# Interface edits in a minibinder for a Mut7-C RNAse domain

The target is a Mut7-C RNAse domain-containing protein from Halobacteria.

Target sequence: MRFLLDTMCGGLVAYLRMCDYDTVYAGDREPVLESDDDLLAVAAAEDRTLVTRDTELAARAADAILLTALEVEEQLGELSEAGVELELAAAPSYCGRCNGGLERVDPSAETPEYAPSPVADPVDDSGGEDEDSDAMAVWRCQSCGQYFWRGSHWDCVAQVLARYSSLT

Starting binder sequence: SRYGKADYDRLGERIKRTILELFRELRERHARRPLSPERRREIRMRLQDAYHSLYYQTYLRLDYERIERKFERAVRELRRAIQ

Folding the sequences together gives this model.
């Protein structure tokens, strides 16, 4: 499932990308997608489910999810009720910043200072395959170059999303 | 909230810039009086976690003022840890 979020739904963008959905946000386009006709045209051309709080816009779209809540956490519940699976990706595919493709950084590669090393120490050239606590999975966006990893924030988001997942 | 995308983008850039500055402060502190490898690694991990959690929260558009307060507190604590 691929999404187009209207400008009123910007709080959901990163959640859906972290759950491994290709998600276009109308506010990120140049120019911004503000008109109903433009939103409908992009949704149809790109085969995206439109997410909106606008009842009339939702009724005109081929595929839409109508949200009624204002708060992000309630909106996540509405998405779950509409059948959207809200599970964090073990290996995310989409950049939370720009929706670009993420690729795993080679354990031997250099990373910018703000990102953890994919290897524990330069002396260890084995790639850290046997060291769980020292090896950190790091991804880089192919479009914007931003680095991502699963830190404490990832755990916080997982707790938010656990409320809406069906556990067996 | 009354904050829009531009407000969150500016906050994110401020967080990024300040955390990168703290990495520089850590390098300078280490150069003057070397830290143990363990202590240096600990502070570096705290800087990385602060960057990731706070900077990414601006993408999630969480409560702006709460992000700002957490950021200011984190900077004070990290700067103290570097001293």
């Amino acid at each position: 499932m691929r999404f187009l979020l209207d400008t009123m739904c910007g709080g959901l963008v990163a959640y859906l990308r972290m759950c491994d959905y290709d998600t276009v946000y109308a506010g990120d386009r140049e120019p911004v997608l503000e008109s109903d006709d433009d939103l409908l045209a992009v949704a149809a051309a790109e085969d995206r489910t439109l997410v909106t709080r606008d009842t009339e816009l939702a009724a005109r779209a081929a595929d839409a999810i109508l949200l009624t809540a204002l708060e992000v956490e309630e909106q996540l519940g509405e998405l779950s009720e509409a059948g959207v699976e809200l599970e964090l990706a073990a290996a995310p595919s989409y950049c939370g910043r720009c929706n670009g493709g993420l690729e795993r950084v080679d354990p031997s590669a250099e990373t910018p200072e703000y990102a953890p090393s994919p290897v524990a120490d330069p002396v260890d050239d084995s790639g850290g395959e046997d060291e769980d606590s020292d090896a950190m999975a790091v991804w880089r966006c192919q479009s914007c170059g931003q680095y991502f990893w699963r830190g404490s924030h990832w755990d916080c988001v997982a707790q938010v999303l656990a409320r809406y997942s069906s556990l067996t | 909230s009354r904050y829009g995308k531009a407000d969150y983008d500016r906050l994110g850039e401020r967080i990024k810039r300040t955390i990168l500055e703290l990495f520089r402060e850590l390098r300078e502190r280490h150069a003057r009086r070397p830290l143990s490898p363990e202590r240096r690694r600990e502070i570096r991990m705290r800087l990385q976690d602060a960057y990731h959690s706070l900077y990414y929260q601006t993408y999630l558009r969480l409560d702006y003022e709460r992000i700002e307060r957490k950021f200011e507190r984190a900077v004070r604590e990290l700067r103290r840890a570097i001293q």

All structures and changes in binding here come from prediction, not measurement.

## Y to F at position 51, L to E at position 62

Q: Binder Y51 lies against target Y114 and W149 and hydrogen-bonds to Q146, while binder L62 grazes target Y15. Suppose both edits are introduced. What happens to binding?

A: It likely improves, and this mutant becomes the parent sequence. F51 keeps both aromatic contacts, E62 has no lasting partner, and binder Y55 now bonds to target Q146. The hydroxyl at 51 seems dispensable, though neither edit can be credited alone.

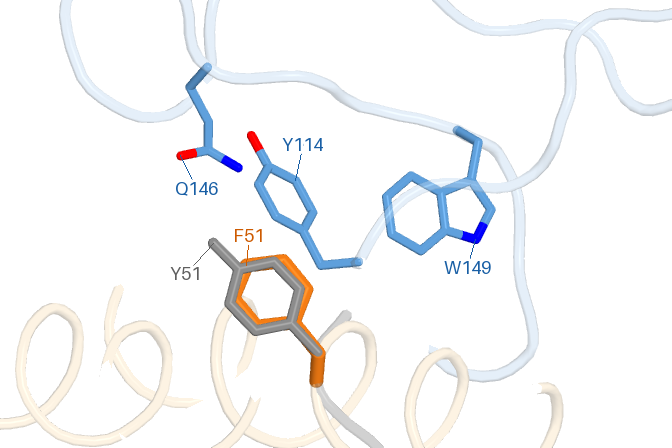
Y to F at position 51, old side chain gray and new orange, with target Y114, Q146 and W149 in blue. Here and below, any dashes link polar atoms that lie close in one sampled model; a bond that most other predictions lack is treated as absent in the text.

## K to Y at position 16, L to F at position 20

Q: Binder K16 and L20 touch target Y114, and K16 hydrogen-bonds to target Q146. Does this mutant outperform the parent sequence?

A: No, it is predicted to underperform and is dropped. Both rings reach Y114, but position 16 loses its bond to Q146, which may contribute.

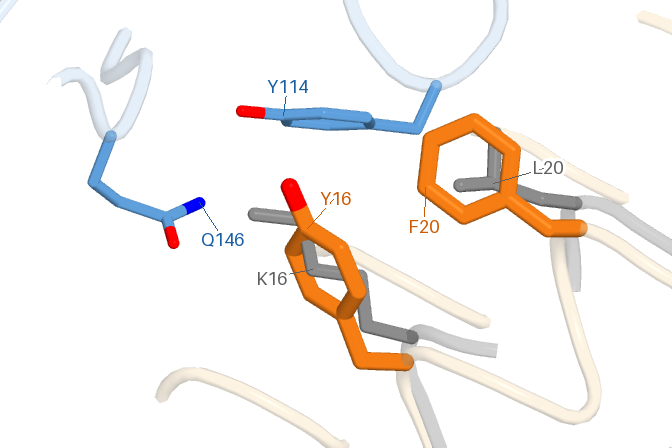
K to Y at position 16 and L to F at position 20, with target Y114 and Q146.

## R to K at position 40, D to Q at position 49

Q: Binder R40 has no stable target contact, and D49 hydrogen-bonds to target S152. Which way do these edits shift affinity?

A: Neither way; affinity is likely unchanged, and the parent sequence stays. Neither new residue engages the target steadily, suggesting the S152 bond matters little.

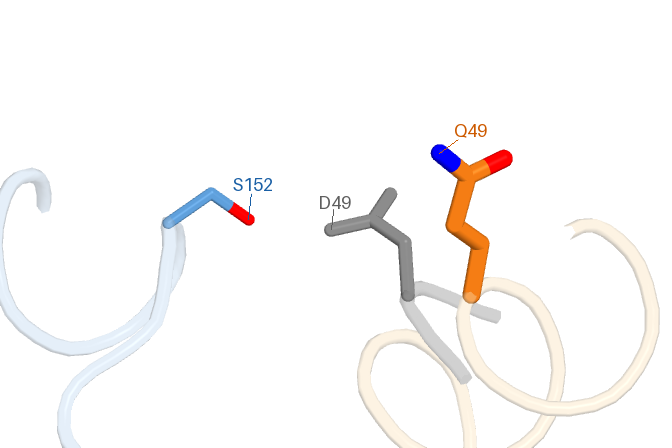
D to Q at position 49, with target S152.

## Y to Q at position 56, L to S at position 60

Q: Binder Y56 rests against target F148 and H153, and binder L60 against target A14, Y15 and H153. Do these edits weaken or strengthen the grip?

A: They greatly weaken the predicted grip and are discarded. No reliable bound arrangement emerges. Polar side chains probably cover this largely nonpolar surface poorly, though each edit's share is unknown.

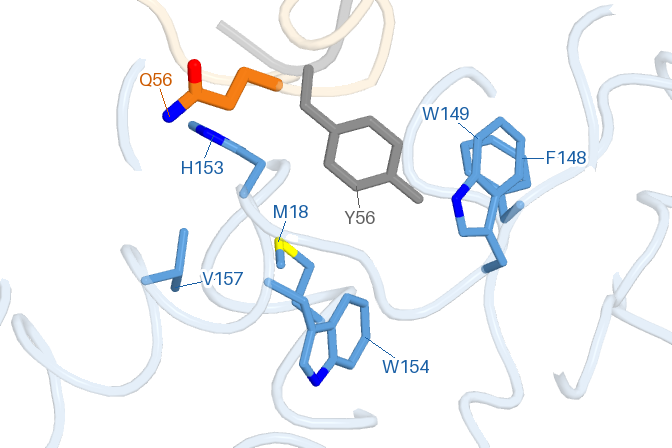
Y to Q at position 56, overlaid on the parent pose, with target M18, F148, W149 and H153.

## Q to T at position 57, L to V at position 60

Q: Binder Q57 brushes target H153, while binder L60 meets target A14, Y15 and H153. What would these edits do to binding?

A: Probably very little, so the parent sequence stands. T57 has no steady partner and V60 retains only A14. A smaller nonpolar residue seems tolerable at 60, though salt bridges also rearrange elsewhere.

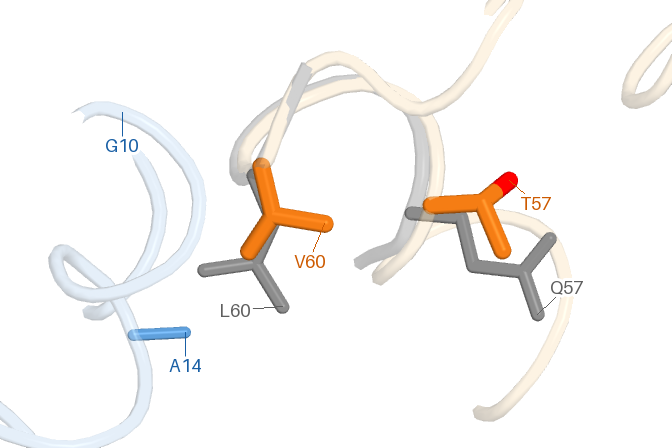
Q to T at position 57 and L to V at position 60, with target G10 and A14 and the parent overlaid on the new pose.

## H to K at position 52

Q: Binder H52 sits against target W149, G151 and H153, hydrogen-bonding to the G151 backbone. Does the lysine mutant bind better than the parent sequence?

A: No, it is expected to bind worse and is set aside. K52 still touches W149 and H153 but loses G151, and binder D49 releases target S152. A long, positive side chain may fit this site poorly.

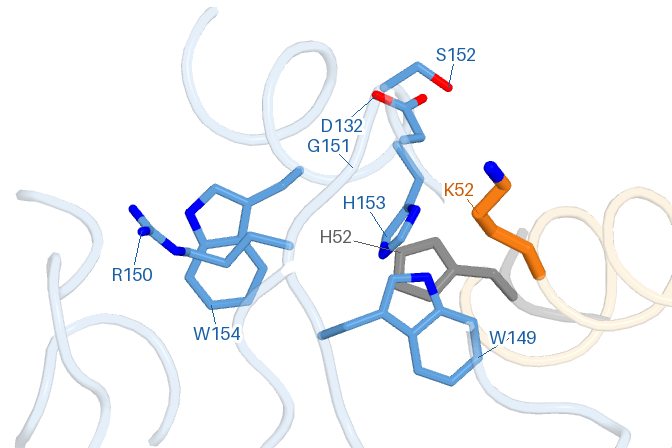
H to K at position 52, with target W149, G151, S152 and H153.

## Q to Y at position 48, H to D at position 52

Q: Binder Q48 touches target Y114 and hydrogen-bonds to the backbone of E113 and A115. Binder H52 contacts target W149, G151 and H153. In which direction does affinity move?

A: Upward; affinity likely rises, and both edits are carried forward. Y48 spreads over target Y114, A115 and P116. D52 keeps histidine's neighbors and hydrogen-bonds to the backbones and side chains of target S152 and H153. These begin a helix, where free backbone NH groups typically welcome a carboxylate. Either edit, or both, could explain the gain.

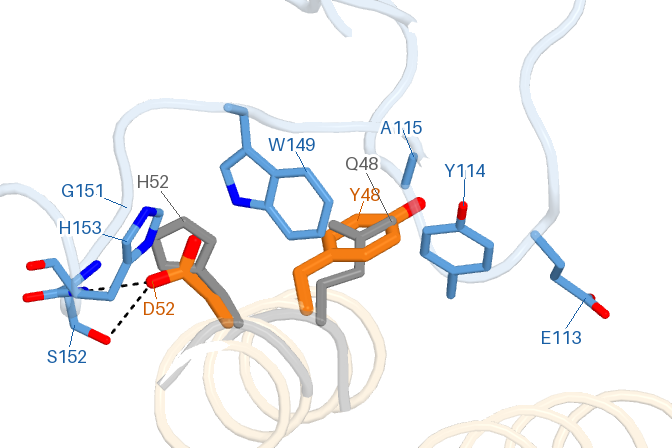
Q to Y at position 48 and H to D at position 52, with target Y114, A115, S152 and H153.

## Y to L at position 59

Q: Binder Y59 leans on target R97. Does leucine loosen or tighten the hold?

A: It tightens the modelled hold and joins the parent sequence. L59 also leans on R97, and binder K16 now sits near that like charge. These contacts do not explain the gain.

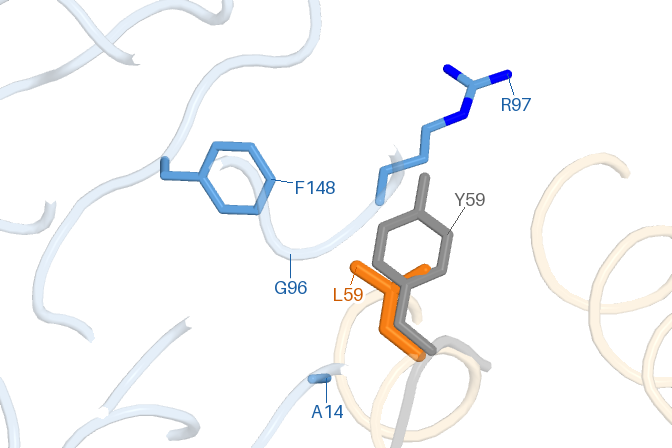
Y to L at position 59, with target A14, G96, R97 and F148.

## L to K at position 60

Q: Binder L60 now covers target A14, Y15 and V157. Suppose lysine replaces it. How does binding respond?

A: It probably weakens sharply, so leucine stays. K60 only skims target G11, the binder shifts, and its K5 loses a salt bridge to target D28. The nonpolar patch presumably resists burying a charge.

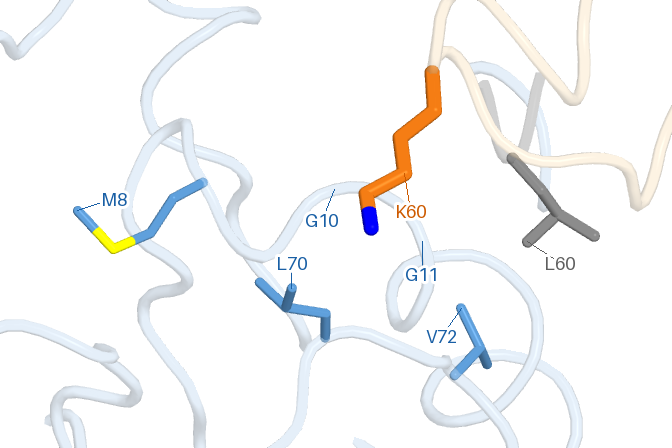
L to K at position 60, with target M8, G10 and G11 and the parent overlaid on the new pose.

## F to Y at position 51

Q: Binder F51 nestles against target Y114 and W149. Does restoring tyrosine beat the parent sequence?

A: No, they are predicted to perform alike, and F51 remains. Y51 keeps both contacts and regains its hydrogen bond to target Q146, which apparently adds little.

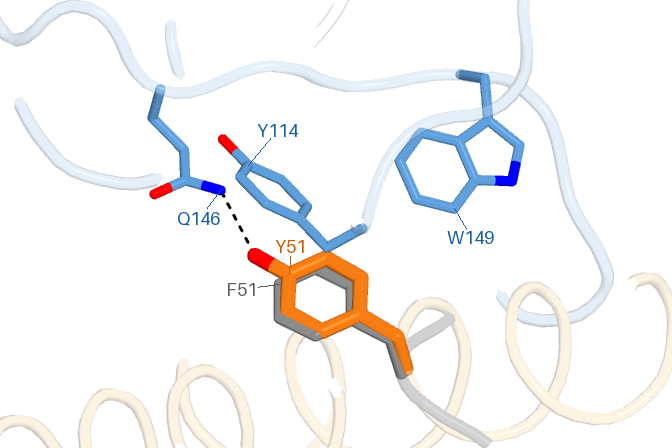
F to Y at position 51, with target Y114, Q146 and W149.

## F to H at position 51

Q: Histidine replaces the binder ring that meets target Y114 and W149. Does affinity go up or down?

A: Likely neither, and the parent sequence is retained. H51 touches the same pair, suggesting that several flat rings can serve here.

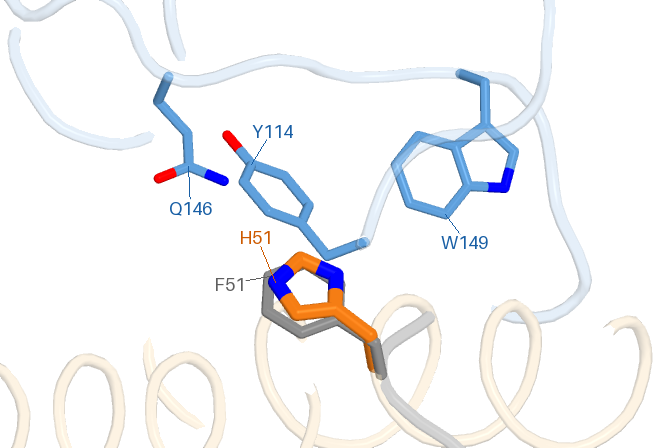
F to H at position 51, with target Y114, Q146 and W149.

## Y to L at position 56

Q: Binder Y56 contacts target F148, W149 and H153 and hydrogen-bonds to the Y147 backbone. Does leucine weaken or strengthen the grip?

A: It strengthens the computed grip and is kept. L56 fits against target M18 and H153. Binder Y55 gains a bond to target R97, while binder D52 loses bonds to target S152 and H153. A compact hydrophobic residue may let the helix settle more favorably.

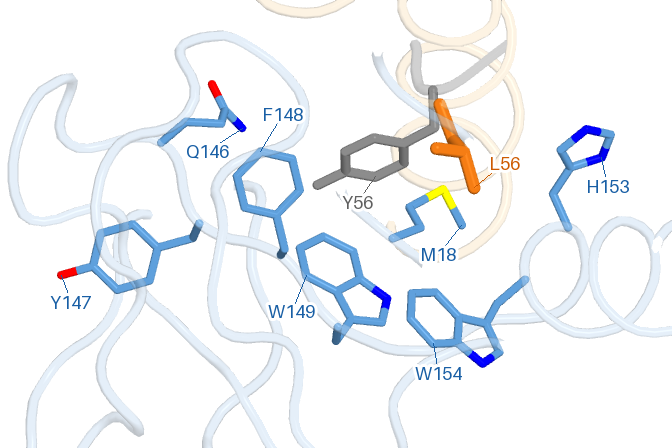
Y to L at position 56, with target M18, Y147, F148, W149 and H153.

## R to K at position 27

Q: Binder R27 forms a salt bridge with target E113. What would lysine do to binding?

A: Probably almost nothing, and R27 stays. K27 makes the same bridge, so either positive side chain seems sufficient.

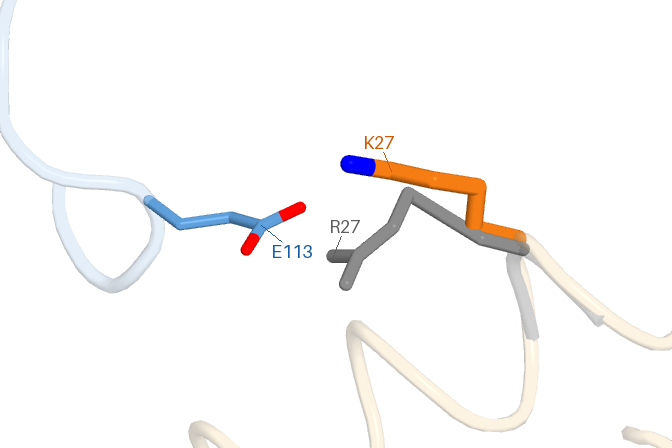
R to K at position 27, with target E113.

## K to R at position 16

Q: Binder K16 touches target Y114 and hydrogen-bonds to Q146. Does the arginine mutant outdo the parent sequence?

A: No, predicted binding is similar, so K16 remains. R16 preserves both contacts but approaches positively charged target R97, which loses its links to binder E13 and Y55. A new bridge from binder R44 to target D121 may compensate.

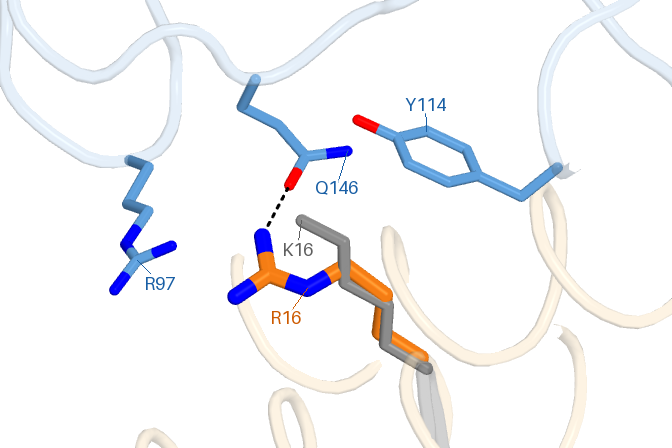
K to R at position 16, with target R97, Y114 and Q146.

## Y to E at position 48

Q: Binder Y48 lies across target Y114, A115 and P116. Which way does glutamate shift affinity?

A: Steeply downward in the prediction, and the edit is rejected. E48 makes only glancing contact with target E113 and Y114. Lost ring packing and repulsion from E113 are plausible causes.

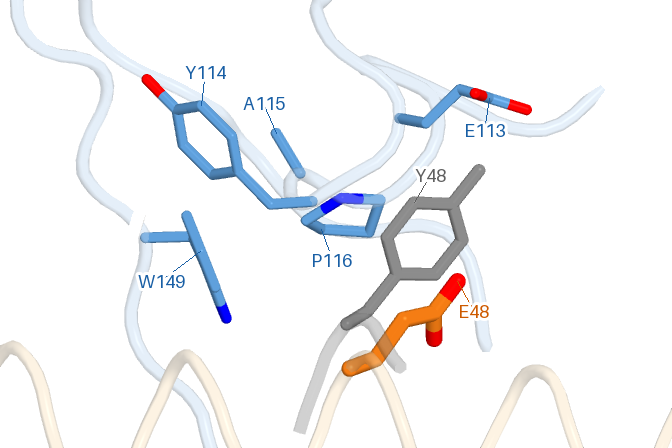
Y to E at position 48, with target E113, Y114, A115 and P116.

## What the target wants from a binder

The best design is the mutant made by Y to L at position 56, which also carries Y48, F51, D52, L59 and E62. It is predicted to bind far better than the start.

Final sequence: SRYGKADYDRLGERIKRTILELFRELRERHARRPLSPERRREIRMRLYDAFDSLYLQTLLREDYERIERKFERAVRELRRAIQ

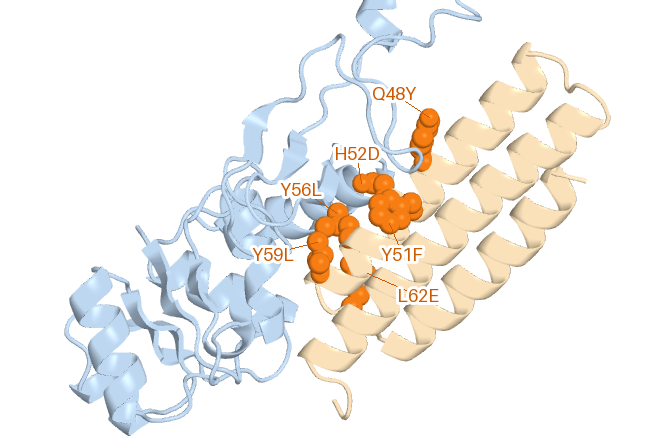
The final complex, target pale blue and binder pale orange, with side chains that differ from the start as orange spheres.

The predictions favor an interface carried mainly by the binder's second helix. It presents rings at 48 and 51 to the target's Y114 loop and W149, with F, Y and H comparable at 51. Aspartate suits binder position 52, although it is tested only alongside Y48 and retains just its target W149 contact in the final model. Leucines at 56, 59 and 60 cover target M18, H153, R97, F148, A14 and Y15.

Around this core, the models accept K or R at binder position 16, bonding to target Q146, and at 27, pairing with target E113. They disfavor lysine at 52 and paired aromatics at 16 and 20. The largest predicted losses, and the edits most worth avoiding, are glutamate at 48, lysine at 60, and polar replacements at 56 and 60 together.